# Exploring a minibinder for a Bacteroidota HPt domain, change by change

The target, an HPt domain-containing protein from Bacteroidota: MTKSFMEEEIMFNTALLEELGDNHSLLIIMNFFLTSTPKDLKELQEFVAQKNYHEIYKKAHKLKGAVAMLKAHKMVEVLLLLESAAEIDQNMTMVESLVGIFNKMYQVLERQMLEAMAVLKSDLEQNAQKN

The starting 82-residue minibinder: SEIDKDLEALSKSPEFQPAFDVFFEVQNMDSPEELFADFKEFESLKEKNKELLSSSNPLVRRFFSLYRKLVNLKLRQLRREQ

This is the structural model for those sequences.
């Protein structure tokens, strides 16, 4: 008998995309998000190492649009702070902290999203077999 | 599976990467004017790749349809906030 005393916070939802499209459309967007975001995060780390505040801002802004699409509101808030820390404050200590927080949030989001995609793919395969 | 194959092919197509970047920018738009600029950029990318639309991966048309609906929804949201 296993009983969980902690619930993991769900980092995102697909309600917006579900309103607009079908399960194929959800998979398209989720797949692109998961394939492009690790590259964006790697580039972000490189810009932080270079202390390139403008490129840090641009990357944070791009990531913000993507996570907003997925209603990942806490991640949007971190990126808003990161944009300000890079563009306005130019505070590398704050930038490094916010990037670290975002990376940890992304790892949770990635796992949750992969699980959701697996369910969607299974549902599509079962529906195709039922005709 | 065929869906996995189609998703992989689409994600590895460098010609579509800019269109996905434009898609994800919709939520960053703060005004109808900014949204219109995003829409114009997307239409330019679609025209540039129109041959791929007629003979490419069946998921491409679904993506373009989704973008159009997203823009319309965002436009309604922005007008409500004004």
């Amino acid at each position: 008998m296993t009983k969980s005393f902690m619930e993991e916070e769900i980092m995102f939802n697909t309600a917006l995309l579900e309103e607009l499209g079908d399960n194929h459309s959800l998979l398209i967007i989720m797949n692109f998000f998961l394939t492009s975001t690790p590259k964006d995060l790697k580039e972000l780390q490189e810009f932080v190492a270079q202390k390139n505040y403008h490129e840090i801002y641009k990357k944070a802004h791009k990531l913000k649009g993507a996570v907003a699409m997925l209603k990942a509101h806490k991640m949007v808030e971190v990126l808003l702070l990161l944009e300000s820390a890079a563009e306005i404050d130019q505070n590398m200590t704050m930038v490094e902290s916010l990037v670290g927080i975002f990376n940890k949030m992304y790892q949770v989001l990635e796992r949750q999203m992969l699980e959701a995609m697996a369910v969607l793919k299974s549902d599509l395969e079962q529906n195709a077999q039922k005709n | 599976s065929e869906i996995d194959k189609d998703l992989e092919a689409l994600s590895k197509s460098p010609e579509f990467q800019p269109a996905f970047d434009v898609f994800f920018e919709v939520q960053n738009m703060d005004s109808p004017e900014e949204l219109f600029a995003d829409f114009k950029e997307f239409e330019s990318l679609k025209e540039k790749n129109k041959e791929l639309l007629s003979s490419s991966n069946p998921l491409v048309r679904r993506f373009f349809s989704l973008y159009r609906k997203l823009v319309n929804l965002k436009l309604r949201q922005l007008r409500r906030e004004q």

The site is mostly helical. Target L20, I28, I29, F32 and M69 offer hydrophobic surface, alongside charged residues such as target D22, K62 and K121. The binder meets it with helices 1, 2 and 4. Below, residues belong to the binder unless marked as the target's.

All structures and outcomes here are computed predictions, plausible but untested by experiment. Each variant is built on the current lead and compared with it, beginning with the starting design.

## S11R + F20Y

What do arginine in helix 1 and tyrosine in helix 2 do?

Prediction: The modelled interaction gets much weaker. R11 hydrogen-bonds to target N31, but L7 loses its backbone hydrogen bond to that residue. Y20 keeps target F32 while trading target I28 for S36, so the added hydroxyl may draw the ring off hydrophobic surface.

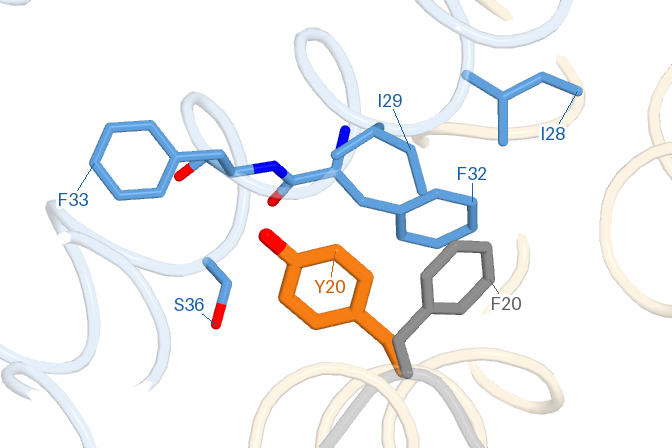
F20Y near target I28, F32 and S36, with the old side chain gray, the new one orange and target residues blue. Only one of the repeated predictions is pictured each time, with dashes for its possible hydrogen bonds; the text goes by what most predictions agree on, which may be fewer bonds.

## L59M + L70F

How do methionine and phenylalanine compare with these helix 4 leucines?

Prediction: The variant scores far below the lead. Originally, L59 rests on target H24 and I28, and L70 on target L20 and M69. The variant cannot be placed reliably, so crowding by the ring is only a guess.

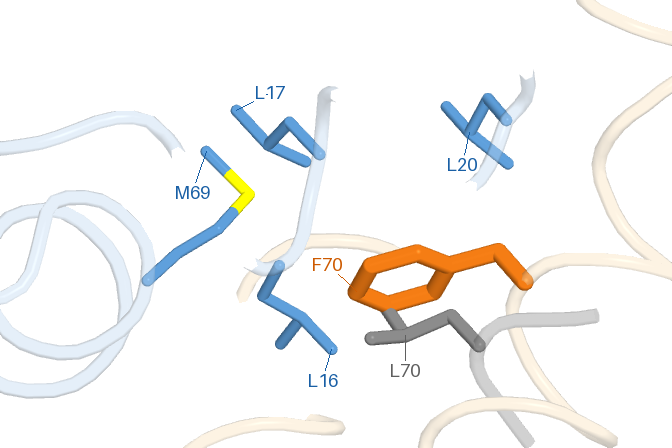
L70F beside target L16, L20 and M69.

## L7V + L66I

What if two leucines become beta-branched?

Prediction: Modelled binding weakens sharply. The shorter V7 loses target L27 and the backbone hydrogen bond to target N31. I66 retains leucine's partners, target L20, S25 and I29. Lost reach may matter, as may the poorer fit of beta-branched residues in helices.

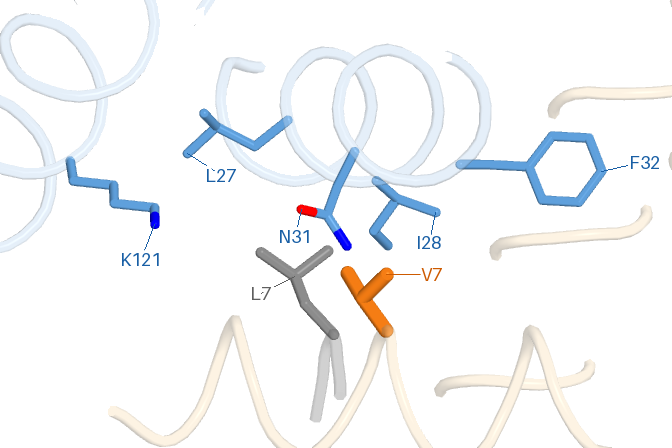
L7V near target L27, I28 and N31.

## L10Q + L66V

How do glutamine in helix 1 and valine in helix 4 fare?

Prediction: They land well below the lead. Q10 stays against target I28 and adds hydrogen bonds to its backbone and to target N31. However, V66 no longer reaches target L20, and F20 and F24 lose target I28 and I29, respectively. The polar gains apparently cannot repay that lost packing.

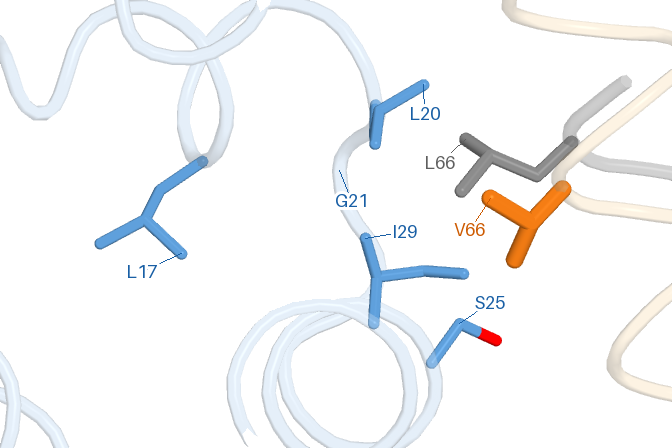
L66V near target L20, S25 and I29.

## K69L + L70P

What happens with leucine and proline side by side in helix 4?

Prediction: The modelled interaction is far weaker, with no trustworthy arrangement of the complex. Leucine cannot make K69's side-chain hydrogen bond to the backbone of target L20. Proline lacks a backbone NH and probably disrupts the helix where L70 meets target L20 and M69.

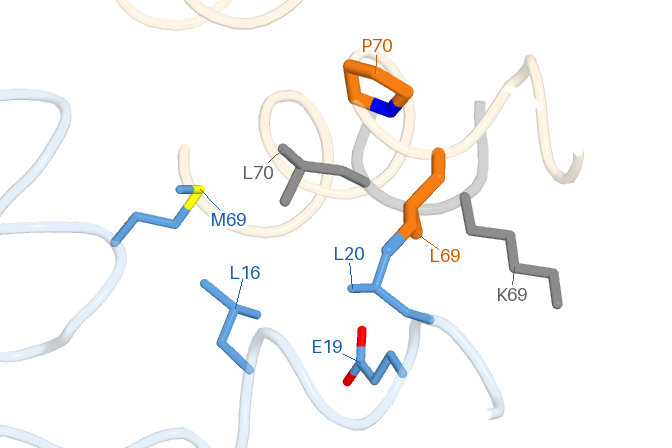
K69L + L70P near target E19, L20 and M69.

## I3L + S11V

What comes of leucine and valine in helix 1?

Prediction: The modelled interaction gets stronger, making this the current lead. Where S11 only grazes target N31 and T35, V11 settles against both and target F32. L3 remains peripheral, and L7 loses its backbone hydrogen bond. Valine's added nonpolar contact is the likelier cause, though it is not tested alone.

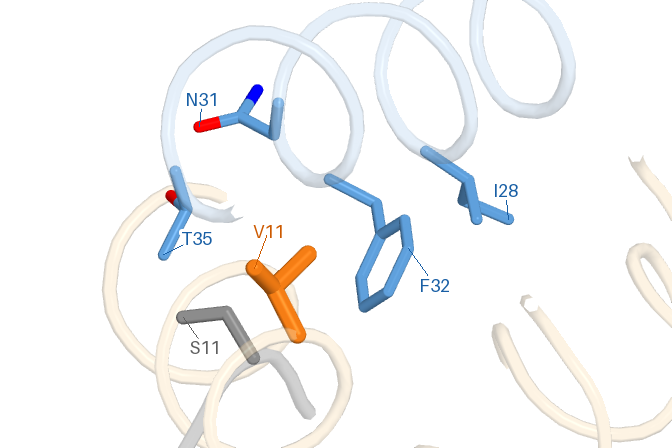
S11V beside target N31, F32 and T35.

## D38N + R62K

What follows from removing a charge in helix 3 and exchanging basic residues in helix 4?

Prediction: This variant scores above the lead and replaces it. K62 preserves arginine's salt bridge to target D22 and contact with target H24, adding target S25 and I28. Elsewhere, K12 reaches target T35. The slimmer lysine may fit more snugly, although N38, away from the interface, could help indirectly.

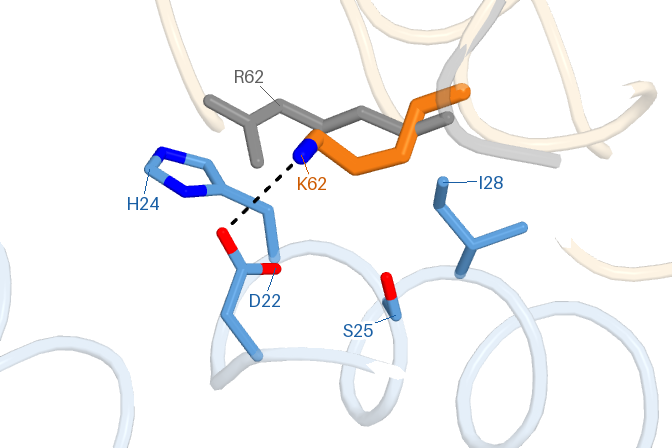
R62K among target D22, H24, S25 and I28.

## L3V + L66R

How does the lead respond to valine at 3 and arginine at 66?

Prediction: Its expected binding becomes much weaker. V3 stays marginal. R66 hydrogen-bonds to target S25 and the backbone of target L20, but gives up leucine's contact with target I29. A charged group probably suits this largely hydrophobic spot poorly.

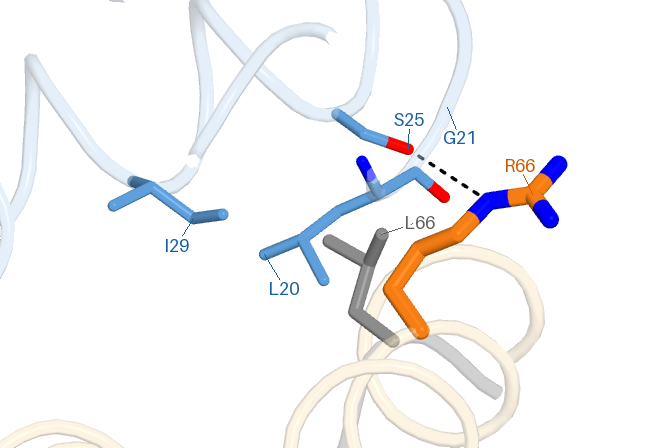
L66R among target L20, G21, S25 and I29.

## F24Q + E25D

What is the effect of glutamine and aspartate in helix 2?

Prediction: The variant scores about level, and the lead stays. F24 covers target I29, F32, A66 and M69, whereas Q24 keeps only target A66. Position 25 hardly participates either way. L10 and V11 gain some packing, but the contacts do not clearly explain this tolerance.

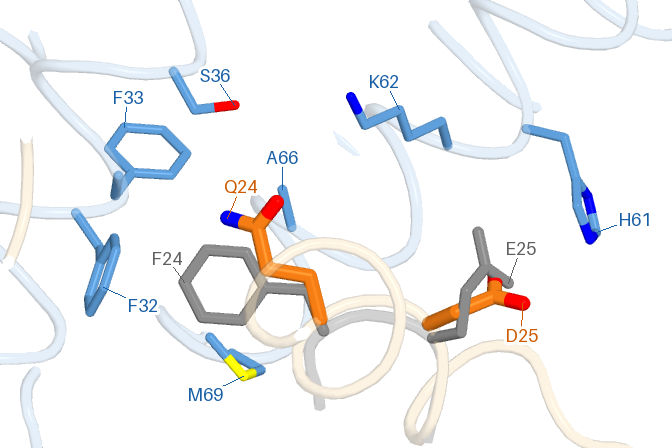
F24Q + E25D near target F32, H61, K62, A66 and M69.

## F20M + F23A

What if both of these helix 2 rings go?

Prediction: The modelled interaction gets weaker. M20 still lies against target I28 and F32. A23, however, loses target I29 and merely brushes target M69. The gap left by that ring is a plausible cause.

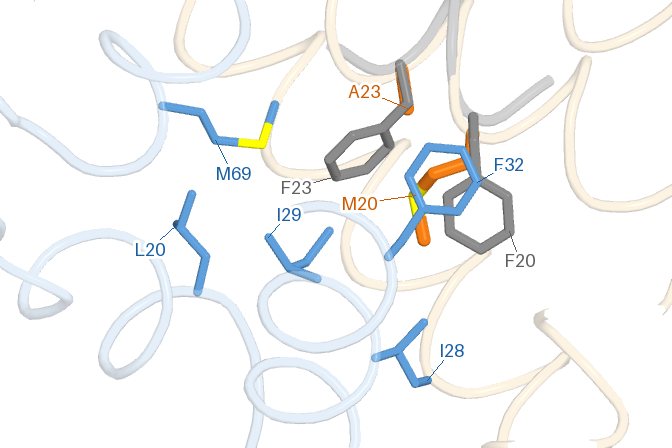
F20M + F23A near target I28, I29, F32 and M69.

## K12T + L73K

What happens when helix 1 loses a lysine and helix 4 gains one?

Prediction: Modelled binding is essentially unchanged, so neither change is kept. K73 retains leucine's contact with target L20, reaches target L16 and forms a salt bridge with target E19. T12 lets go of target T35, so gain and loss may cancel.

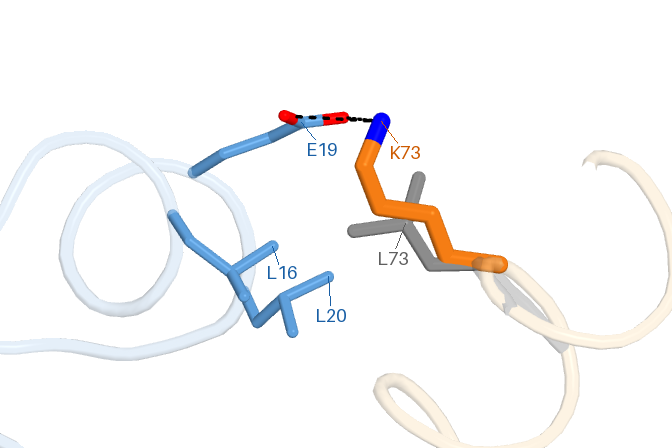
L73K beside target L16, E19 and L20.

## K12H + F24Y

How do histidine at 12 and tyrosine at 24 perform?

Prediction: They score far below the lead. H12 loses target T35, and Y24 trades target I29 and M69 for target K62. The T12 and Q24 variants tolerate similar losses, so these alone are a poor explanation. Fitting a rigid ring plus a hydroxyl may be the difficulty.

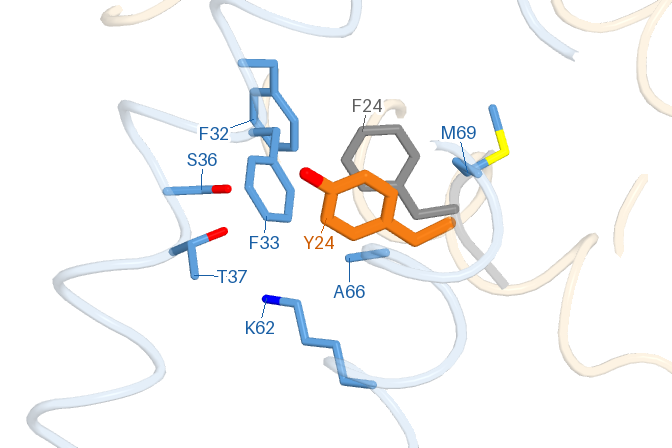
F24Y near target F32, K62, A66 and M69.

## F16A + N72S

What do smaller side chains in helices 2 and 4 bring?

Prediction: The modelled interaction strengthens, and both changes enter the lead. Neither position touches the target consistently, before or after, and K69 loses its hydrogen bond to the backbone of target L20. Contacts do not explain the gain, which might arise within the binder's own fold.

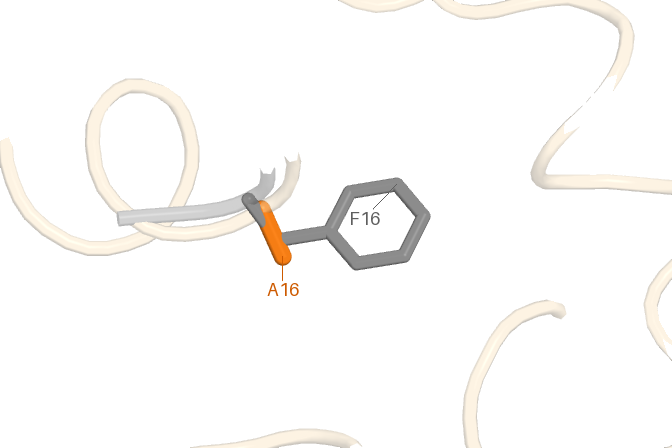
F16A, with no target residue close enough to draw.

## F20K + L59S

What if two hydrophobic residues become lysine and serine?

Prediction: The variant falls far below the lead. Both positions lose target I28, although S59 hydrogen-bonds to target H24. K20 also brings a positive charge close to target K62. Lost packing and repulsion probably compound each other.

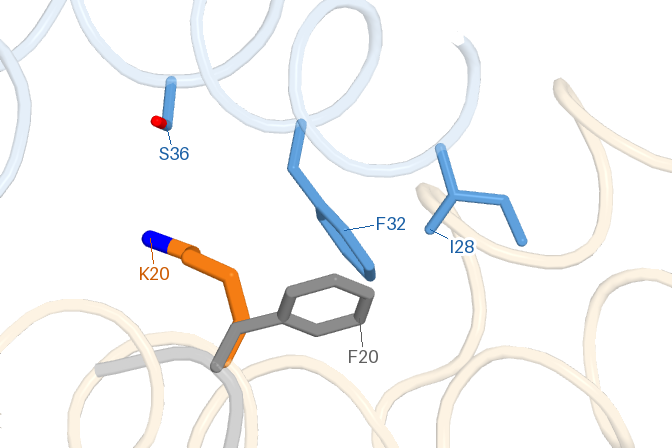
F20K near target I28, F32 and S36.

## D4E + N28E

How does glutamate do at positions 4 and 28?

Prediction: Expected binding gets weaker. E4 maintains the salt bridge to target K121. E28 gains one to target K64, but forfeits N28's hydrogen bonds to the backbone of target H61 and G65. An amide can donate to backbone carbonyls and a carboxylate cannot, which may account for the drop.

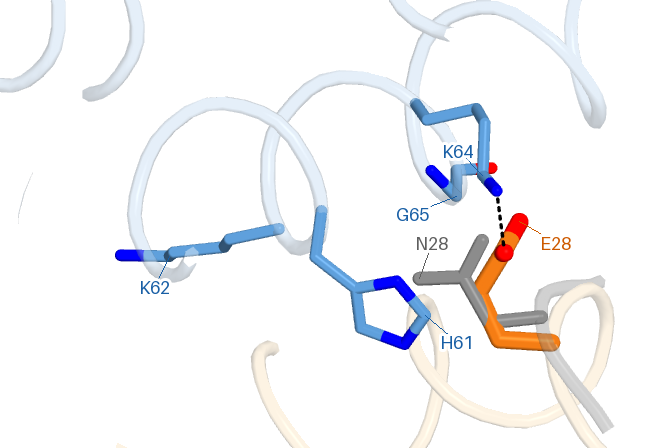
N28E among target H61, K64 and G65.

## N28Y + L66Y

What does a pair of tyrosines do?

Prediction: The modelled interaction weakens greatly. Y28 lies against target H61 and G65 without asparagine's hydrogen bonds, while Y66 keeps target L20 and S25 but loses target I29. Either ring may be too bulky for its place.

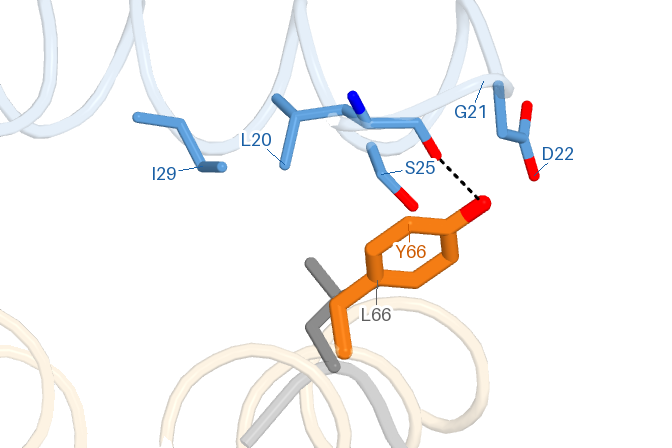
L66Y near target L20, S25 and I29.

## L7M + L70M

How does methionine compare with leucine in helices 1 and 4?

Prediction: This variant scores below the lead. M7 keeps target L27 and I28 and adds target N31; M70 keeps target L20 and M69 and adds target L16. K12 and K62 lose some packing, but the contacts offer no clear explanation. Ordering methionine's flexible chain may carry a cost.

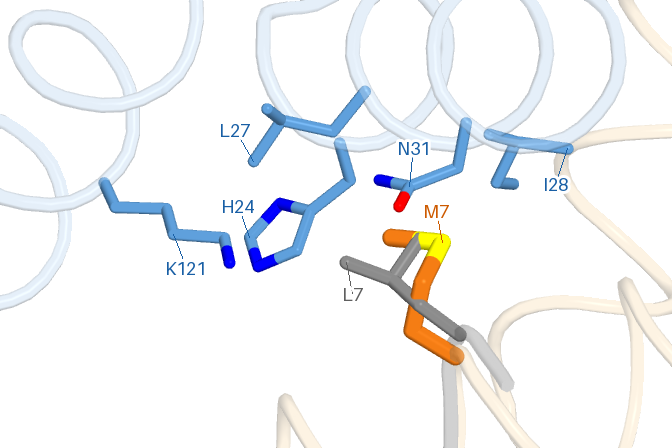
L7M beside target L27, I28 and N31.

## F63Y + K69I

What do tyrosine and isoleucine bring to helix 4?

Prediction: Modelled binding is much weaker. I69 touches target L20, as lysine does. F63 sits on target I28 and I29, but Y63 has no stable target contact, and L66 also loses target I29. The hydroxyl seems ill-suited to this nonpolar patch.

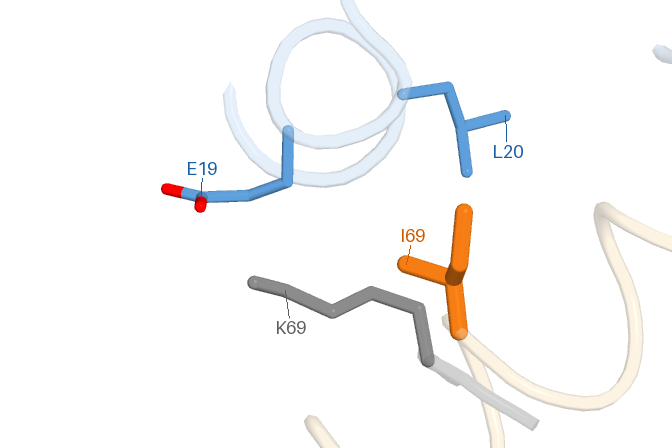
K69I beside target E19 and L20.

## The final design

The best design carries I3L + S11V + F16A + D38N + R62K + N72S. It scores far above the start, with a confidently predicted interface.

Its sequence: SELDKDLEALVKSPEAQPAFDVFFEVQNMDSPEELFANFKEFESLKEKNKELLSSSNPLVRKFFSLYRKLVSLKLRQLRREQ

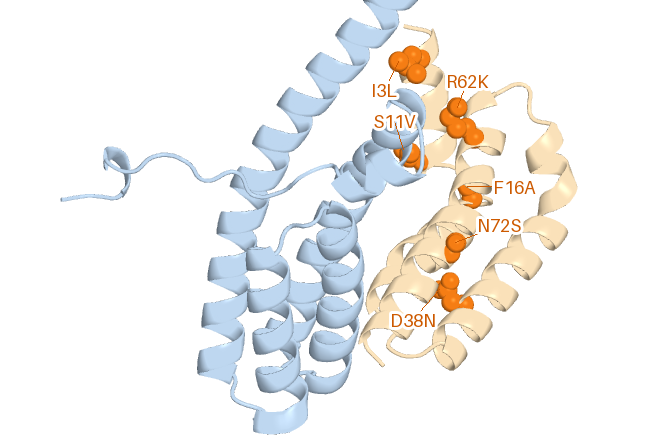
The final complex, with the target pale blue, the binder pale orange and side chains that differ from the start as orange spheres.

## What this target wants

Because changes come in pairs, single-position preferences are inferences. The predictions favor hydrophobic coverage of target I28, I29, F32 and M69, with phenylalanines at 20, 23 and 63 and leucines at 7, 10 and 59. Leucines at 66 and 70 cover target L20, and a small hydrophobe, V11, extends the patch to target T35. F24 also packs broadly, although a glutamine variant holds level.

Around this core, the predictions favor an amide at 28 for the backbone of target H61 and G65, and lysine at 62 for target D22. D4 and D21 pair with target K121 and K62, respectively. Smaller residues at 16 and 72, outside the interface, are favored together.

The predictions argue against tyrosine at 20, 24, 28, 63 or 66, positive charge at 20 or 66, and proline in helix 4. Above all, they discourage giving up snug hydrophobic packing for an extra hydrogen bond.